Student: The target is pyridoxamine 5'-phosphate oxidase from Aquificota, possibly just one domain: MLPKELFDLMRELSIFPAVLATVDAGGDMHQTFITWLYPIEQNLIRMALSSNSKSAQNMIQTQKASLFFFAPNTAIACYGSVRLVKERIESVKFPVNVFEMEVQKVENCLFPGGTVLGVVPFMHTGNLQKAAELDSLVLEALKG

The starting binder is a nanobody: EVQLVESGGGLVQAGGSLRLSCVASGIRIRLREIAWYRQPPGNERDWVATIALQVYEYADSVKGRFTVSRDNAKNTLYLQMNSLEPEDTATYYCWDLKKRIWGQGTLVTVSS

Here is the predicted structure of the unmutated complex.
Amino acid sequence: MLPKELFDLMRELSIFPAVLATVDAGGDMHQTFITWLYPIEQNLIRMALSSNSKSAQNMIQTQKASLFFFAPNTAIACYGSVRLVKERIESVKFPVNVFEMEVQKVENCLFPGGTVLGVVPFMHTGNLQKAAELDSLVLEALKG
Amino acid sequence: EVQLVESGGGLVQAGGSLRLSCVASGIRIRLREIAWYRQPPGNERDWVATIALQVYEYADSVKGRFTVSRDNAKNTLYLQMNSLEPEDTATYYCWDLKKRIWGQGTLVTVSS
Repeated sequence: MLPKELFDLMRELSIFPAVLATVDAGGDMHQTFITWLYPIEQNLIRMALSSNSKSAQNMIQTQKASLFFFAPNTAIACYGSVRLVKERIESVKFPVNVFEMEVQKVENCLFPGGTVLGVVPFMHTGNLQKAAELDSLVLEALKG
Repeated sequence: EVQLVESGGGLVQAGGSLRLSCVASGIRIRLREIAWYRQPPGNERDWVATIALQVYEYADSVKGRFTVSRDNAKNTLYLQMNSLEPEDTATYYCWDLKKRIWGQGTLVTVSS
């Protein structure tokens, strides 16, 4: 399960930077940066991404994913099974899939002698009001 | 309930300085992406600056003159405005990106 402190922080921030790793049927790995993720429970994480993305295609194909998180005193990998929950978010004007990961394994990736000071700094660029509106619509869909 | 309250506006002569405050409640300002905007009389709201964690961005028109900072213990965001020009006259707002919530605004008037 997600550590309590990380779970609470992810819910407070709602837009949380992470690395998503997926595999295709041939075993080829793919990694990407995502921010649209929300933990419903300590073992249940919803995420949203473009339906045209390699990651979405991989998750549909193999139903496996890993999320890697950085936070204060935290570097962890979560592994689990994923399922498609929504093919589209109706209020969003482009195709976005919603997936749900059931967390099956959590690995502490900190090594002795080092630690992480904080979350990855993230800031929206471009039209902030449009970005905020889009984030709100996506987060509502993740929670529902 | 999330609420943002701006203060510190007033009348100032060109070349002067002023510090605005944005007091937040219902959120921890340390964790938020918050922007300052300004609305000159009869015009649209213009972006001024954004703070997110340890990252700051400024509009070109205010770089080097305006500085954003925060006091986490007081849950307050500040906008330090130096070398003020008449073109800086506007109602200044802080805006929480996540909730899309504006404060009430504080008026800054820069006289020549």

Where does it sit?

Tutor: Numbering sequentially along each chain, the target's site spans a helix around Glu12, a loop from Leu117 to His124, and a helical stretch from Leu128 to Ser136. Every structure and verdict here reflects a computed view of the interface, with nothing measured in a lab. We compare each variant with the reference, the best design so far.

Student: Is the Y56W, K98H variant worth synthesizing for tighter binding?

Tutor: Probably not; predicted binding looks unchanged, so the reference stays. In CDR3, Lys98 hydrogen-bonds to target Ser14 and the Glu12 backbone. His98 rests against target Ile15 instead, while binder Arg32 picks up the backbone bond, perhaps compensating. Binder position 56 only grazes target Met123 with either ring.

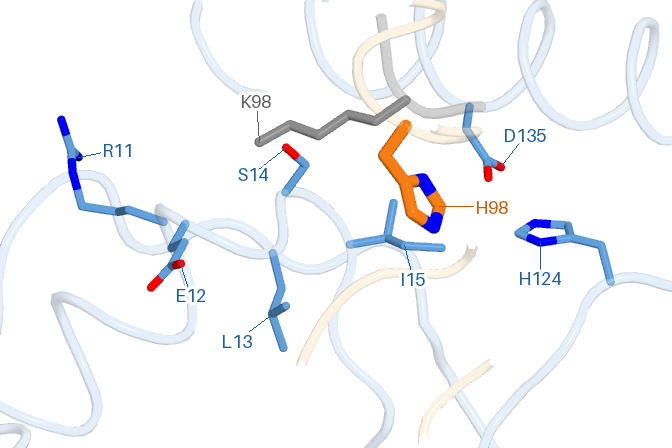
K98H near target Glu12, Ser14 and Ile15, with the old side chain gray, the new one orange and target residues blue. Throughout, dashed lines are the polar contacts of just the one model drawn; only those that persist from model to model count as bonds in the text.

Student: Is R100Y bad news for binding?

Tutor: Yes, the prediction is far worse. Arg100 in CDR3 lies against target Ala132 and Glu133 and hydrogen-bonds to Ser136. With tyrosine, the binder has no reliable placement. A rigid ring may be unable to follow the helix as a long, flexible, positive side chain does.

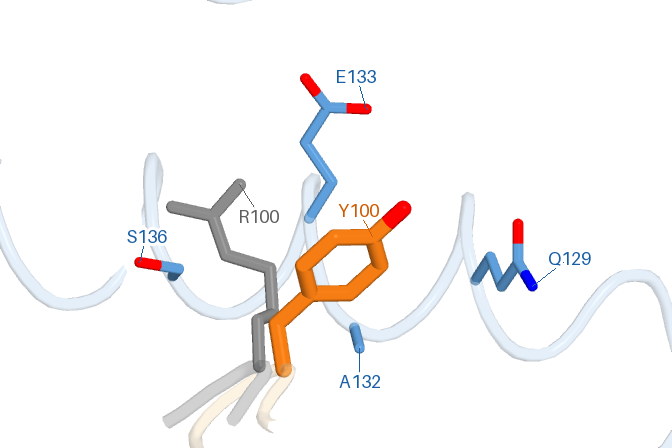
R100Y beside target Ala132, Glu133 and Ser136.

Student: Is R28W with R100Y stronger or weaker than the reference?

Tutor: Far weaker, as modelled, with no dependable pose. Besides losing Arg100, it gives up the salt bridge from CDR1's Arg28 to target Glu12, which neutral tryptophan cannot make. R100Y already does badly alone, so the cost of R28W is unknown.

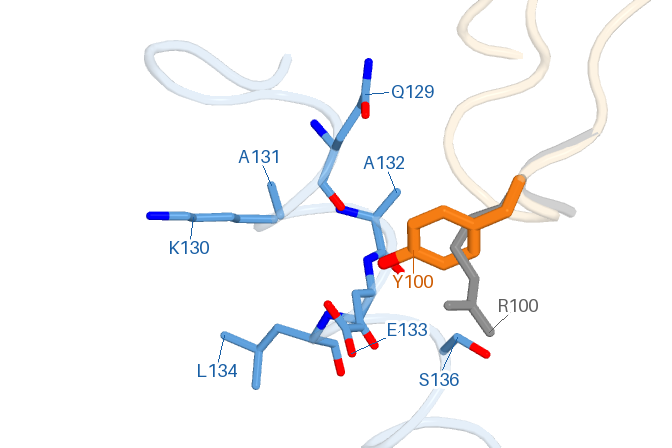
R100Y near target Ala132, Glu133 and Ser136, with the variant laid onto the earlier design's pose.

Student: Would R100H be worth making?

Tutor: No, it is predicted to bind far worse, again without a settled placement. Histidine can hydrogen-bond, but it is short and mostly neutral. Both replacements suggest that arginine's reach toward target Ser136, or its charge near Glu133, matters.

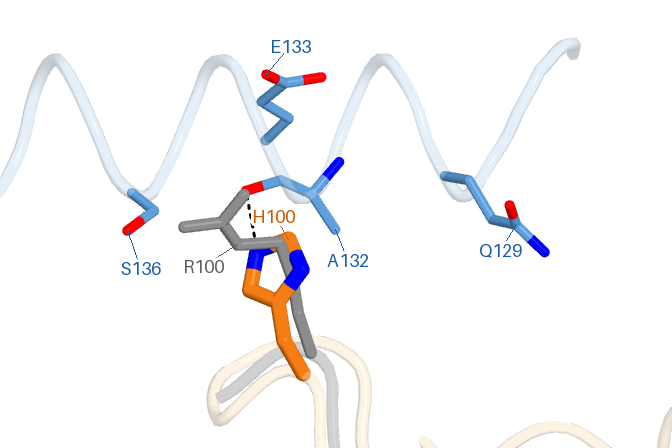
R100H beside target Ala132, Glu133 and Ser136.

Student: Do W95Y and K98S together hurt?

Tutor: They neither hurt nor help predicted binding, so we keep the starting design. In CDR3, Trp95 covers target Leu128, Gln129 and Ala132; the smaller tyrosine keeps only Gln129. Ser98 drops lysine's hydrogen bonds and just brushes target Leu13. Binder Arg32 again bonds to the Glu12 backbone, but the contacts don't fully explain this tolerance.

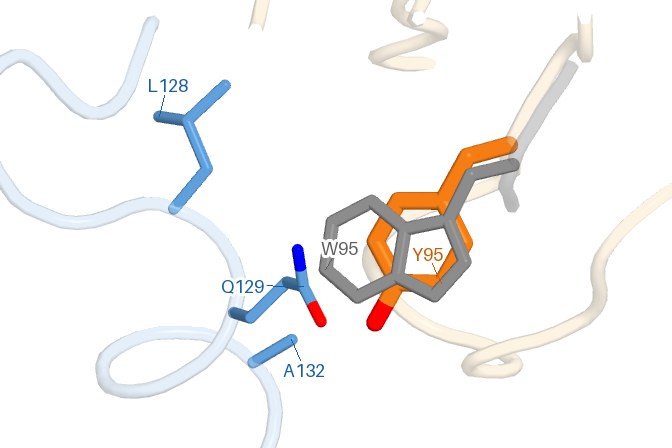
W95Y beside target Leu128, Gln129 and Ala132.

Student: Which describes L31Y with L53Q, stronger or weaker?

Tutor: Stronger in the prediction, and it becomes the reference. In CDR1, Leu31 lies against charged target Glu12, whereas Tyr31 reaches hydrophobic Leu9, Leu13 and Val119. In CDR2, Leu53 touches target Val119 and Pro121; Gln53 still touches Val119 and hydrogen-bonds to the backbone of Val119 and Val120. A ring suits a greasy patch and an amide suits exposed backbone, so either substitution could be responsible.

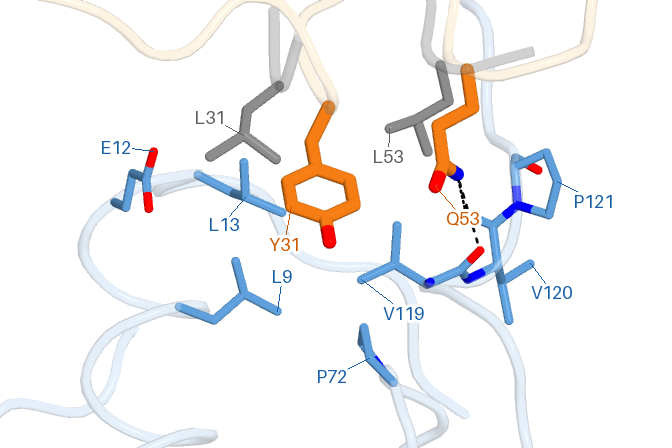
L31Y and L53Q with target Leu9, Leu13, Val119 and Val120.

Student: Is Y31F with L97F worth synthesizing?

Tutor: Probably not; computed binding is about the same, and neither is kept. Phe31 retains tyrosine's partners and adds target Pro72. In CDR3, Leu97 meets target His124, Leu128 and Ala132, and Phe97 extends this to Ala131 and Asp135. Touching more residues need not improve a design.

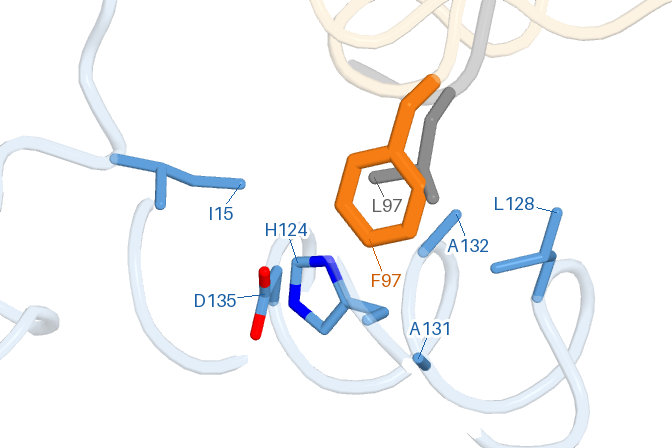
L97F among target His124, Leu128, Ala131, Ala132 and Asp135.

Student: Is A52D with Q53M bad news?

Tutor: Yes, it is predicted to be far worse, with no trustworthy pose. Binder Ala52 sits against target Met123, where burying aspartate's charge could be costly. Methionine's side chain also cannot replace Gln53's bonds to the target backbone. Either may explain the drop.

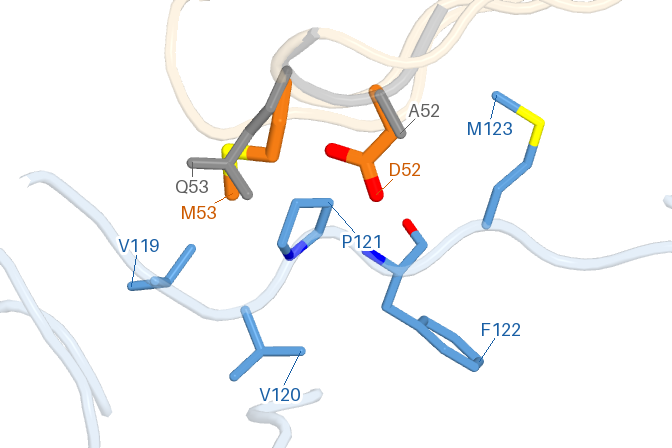
A52D and Q53M near target Val119, Val120 and Met123.

Student: Does K98P give a stronger or a weaker binder?

Tutor: A stronger one, by prediction, so Pro98 joins Tyr31 and Gln53 in the reference. By this stage Lys98 merely leans on target Ile15. Proline only skims target Leu13 and Ser14, and binder Tyr37 loses a hydrogen bond to target Gln129, so contacts don't explain the gain. Proline might stiffen CDR3 in a useful shape.

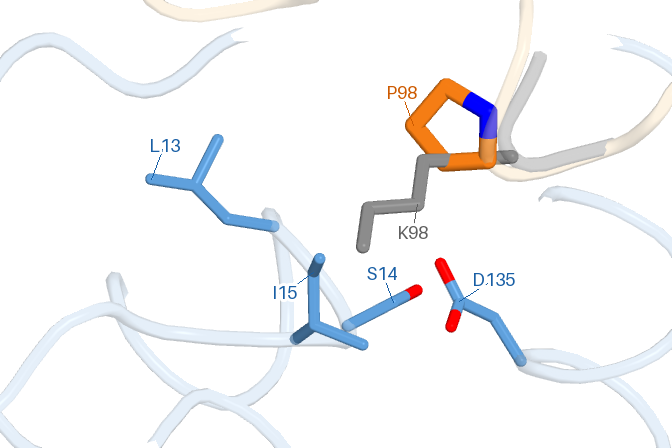
K98P near target Leu13, Ser14 and Ile15.

Student: For tighter binding, is A52I with Q53Y worth making?

Tutor: No, modelled binding is far worse. Ile52 adds target Phe122 to alanine's Met123 contact. Tyr53 lies along target Gly118, Val119 and Pro121, keeping the backbone bond to Val119 but losing the one to Val120. Two bulkier residues together may crowd this loop.

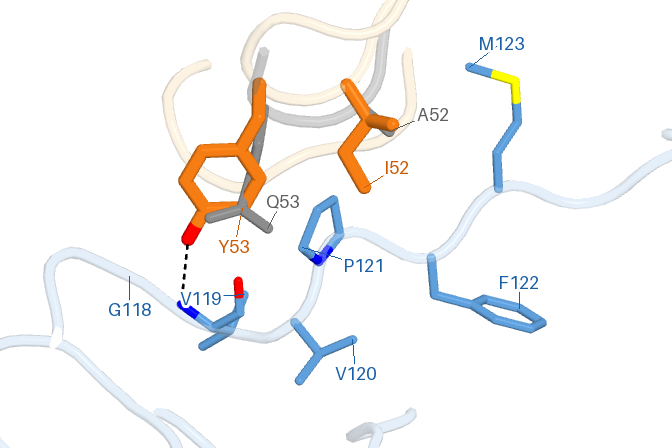
A52I and Q53Y along the target loop from Gly118 to Met123.

Student: Does A35R with V55M harm binding?

Tutor: Yes, severely in the prediction, leaving the binder's placement uncertain. Binder Ala35 hardly reaches target Leu128, and a long, charged arginine may not fit there. Methionine could also disturb binder Val55's contact with target Met123. Their effects can't be separated.

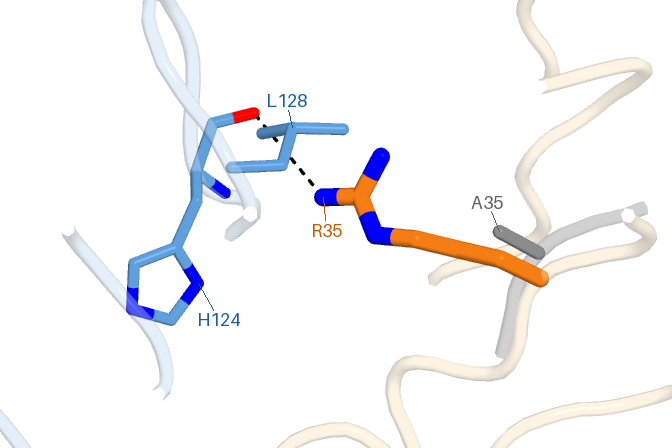
A35R near target His124 and Leu128.

Student: Is Y31I with L97I stronger or weaker than the reference?

Tutor: Weaker, as computed. Tyr31 now spans target Leu9, Leu13, Pro72 and Val119, while Ile31 meets only Glu12 and Leu13. Ile97 loosens leucine's packing against target His124, Leu128 and Ala132, and binder Gln53 loses its Val120 bond. Isoleucine branches close to the backbone, which may suit these surfaces less well.

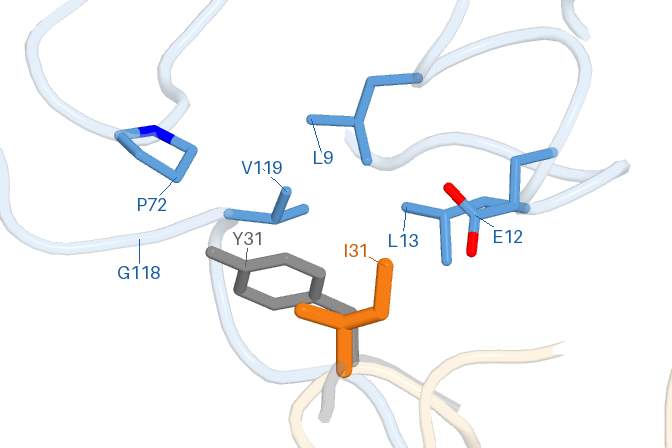
Y31I among target Leu9, Glu12, Leu13, Pro72 and Val119.

Student: Would E57K merit synthesis?

Tutor: Probably not; expected binding is unchanged, and Glu57 stays. Either side chain in this CDR2 position rests against target Met123, suggesting that the contact depends little on charge.

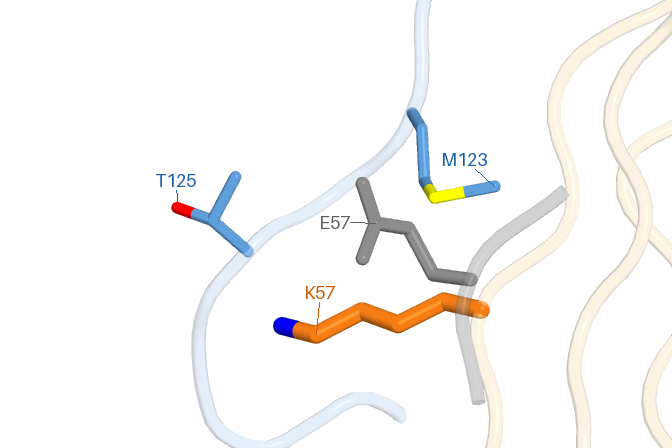
E57K beside target Met123 and Thr125.

Student: Is A52V with Q54G bad news?

Tutor: No, the prediction is good news, and both enter the reference. Val52 keeps alanine's partner, target Met123, and may fill the space better. Binder Gln54 scarcely meets target Pro121, and glycine makes no lasting contact. Binder Val55 now reaches Pro121, while Gln53 loses its Val120 bond, which therefore seems dispensable. Glycine may let CDR2 settle differently, but neither substitution is tested alone.

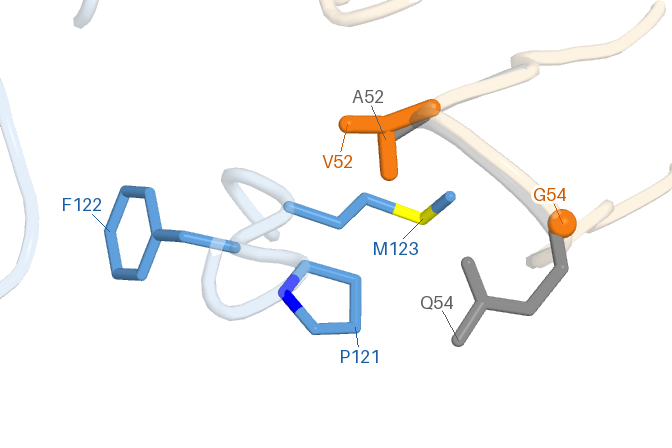
A52V and Q54G near target Pro121, Phe122 and Met123.

Student: Is Y31F alone stronger or weaker?

Tutor: Neither; predicted binding is equivalent, so Tyr31 stays. Both rings contact target Leu9, Leu13, Pro72 and Val119, implying that the hydroxyl adds little.

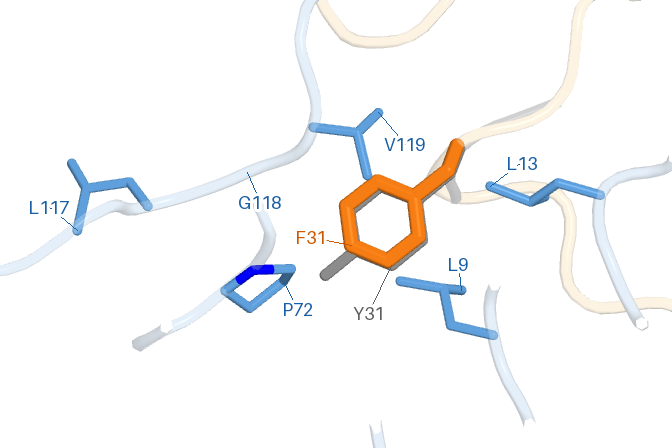
Y31F among target Leu9, Leu13, Pro72 and Val119.

Student: Is Y31Q with L97T worth synthesizing?

Tutor: No, it is expected to bind far worse. Gln31 trades the ring's packing for a hydrogen bond to the target's Val119 backbone. Thr97 keeps target Leu128 but loses His124 and Ala132, and binder Trp95 also loses Ala132. Smaller, polar side chains probably leave too much hydrophobic surface uncovered.

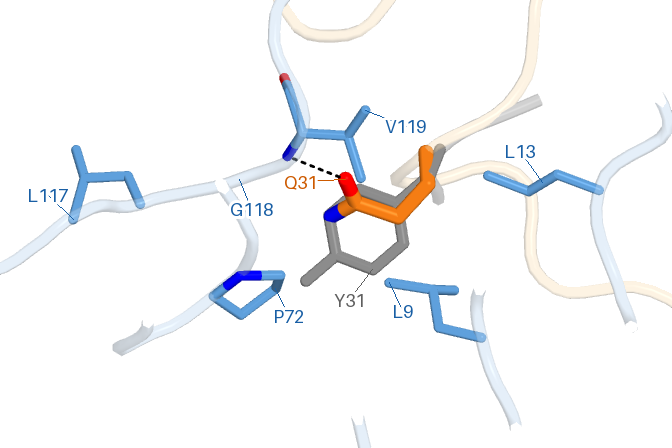
Y31Q among target Leu9, Leu13, Pro72 and Val119.

Student: Which design is best overall?

Tutor: The one carrying L31Y, A52V, L53Q, Q54G and K98P. It is predicted to be far better than the start, with a confidently modelled interface. Its sequence is: EVQLVESGGGLVQAGGSLRLSCVASGIRIRYREIAWYRQPPGNERDWVATIVQGVYEYADSVKGRFTVSRDNAKNTLYLQMNSLEPEDTATYYCWDLPKRIWGQGTLVTVSS

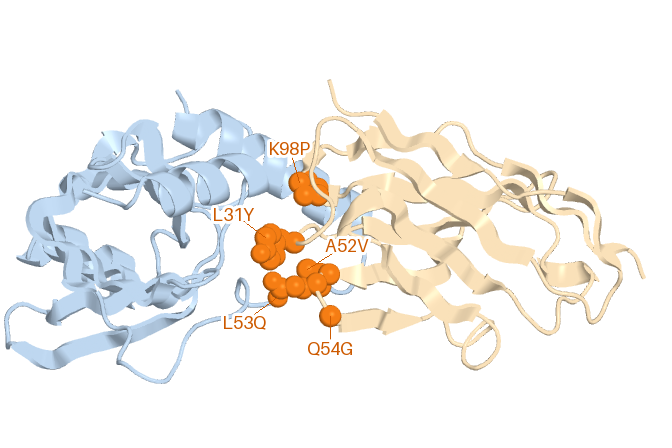
The whole final complex, with the target pale blue, the binder pale orange and side chains that differ from the start as orange spheres.

Student: What does this target want from a binder?

Tutor: The predictions favor an aromatic ring at binder position 31, against target Leu9, Leu13, Pro72 and Val119. Along the target loop, they favor Gln53 bonding to the Val119 backbone and a compact hydrophobic residue at 52 against Met123, with valine best when paired with Gly54. In CDR3, they favor leucine or phenylalanine at 97, proline at 98, and arginine at 100 reaching target Ser136. The best design also retains Arg28's salt bridge to target Glu12 and Glu33's hydrogen bonds to target His124, though neither is tested separately.

Binder positions 56, 57 and 95 appear to tolerate the substitutions tried. The clearest thing to avoid is tyrosine or histidine at 100. The predictions also disfavor shrinking or reshaping 31 and 97 with isoleucines or polar residues, combining charge or extra bulk at 52 with the loss of Gln53, and A35R with V55M, although each of those warnings rests on paired substitutions.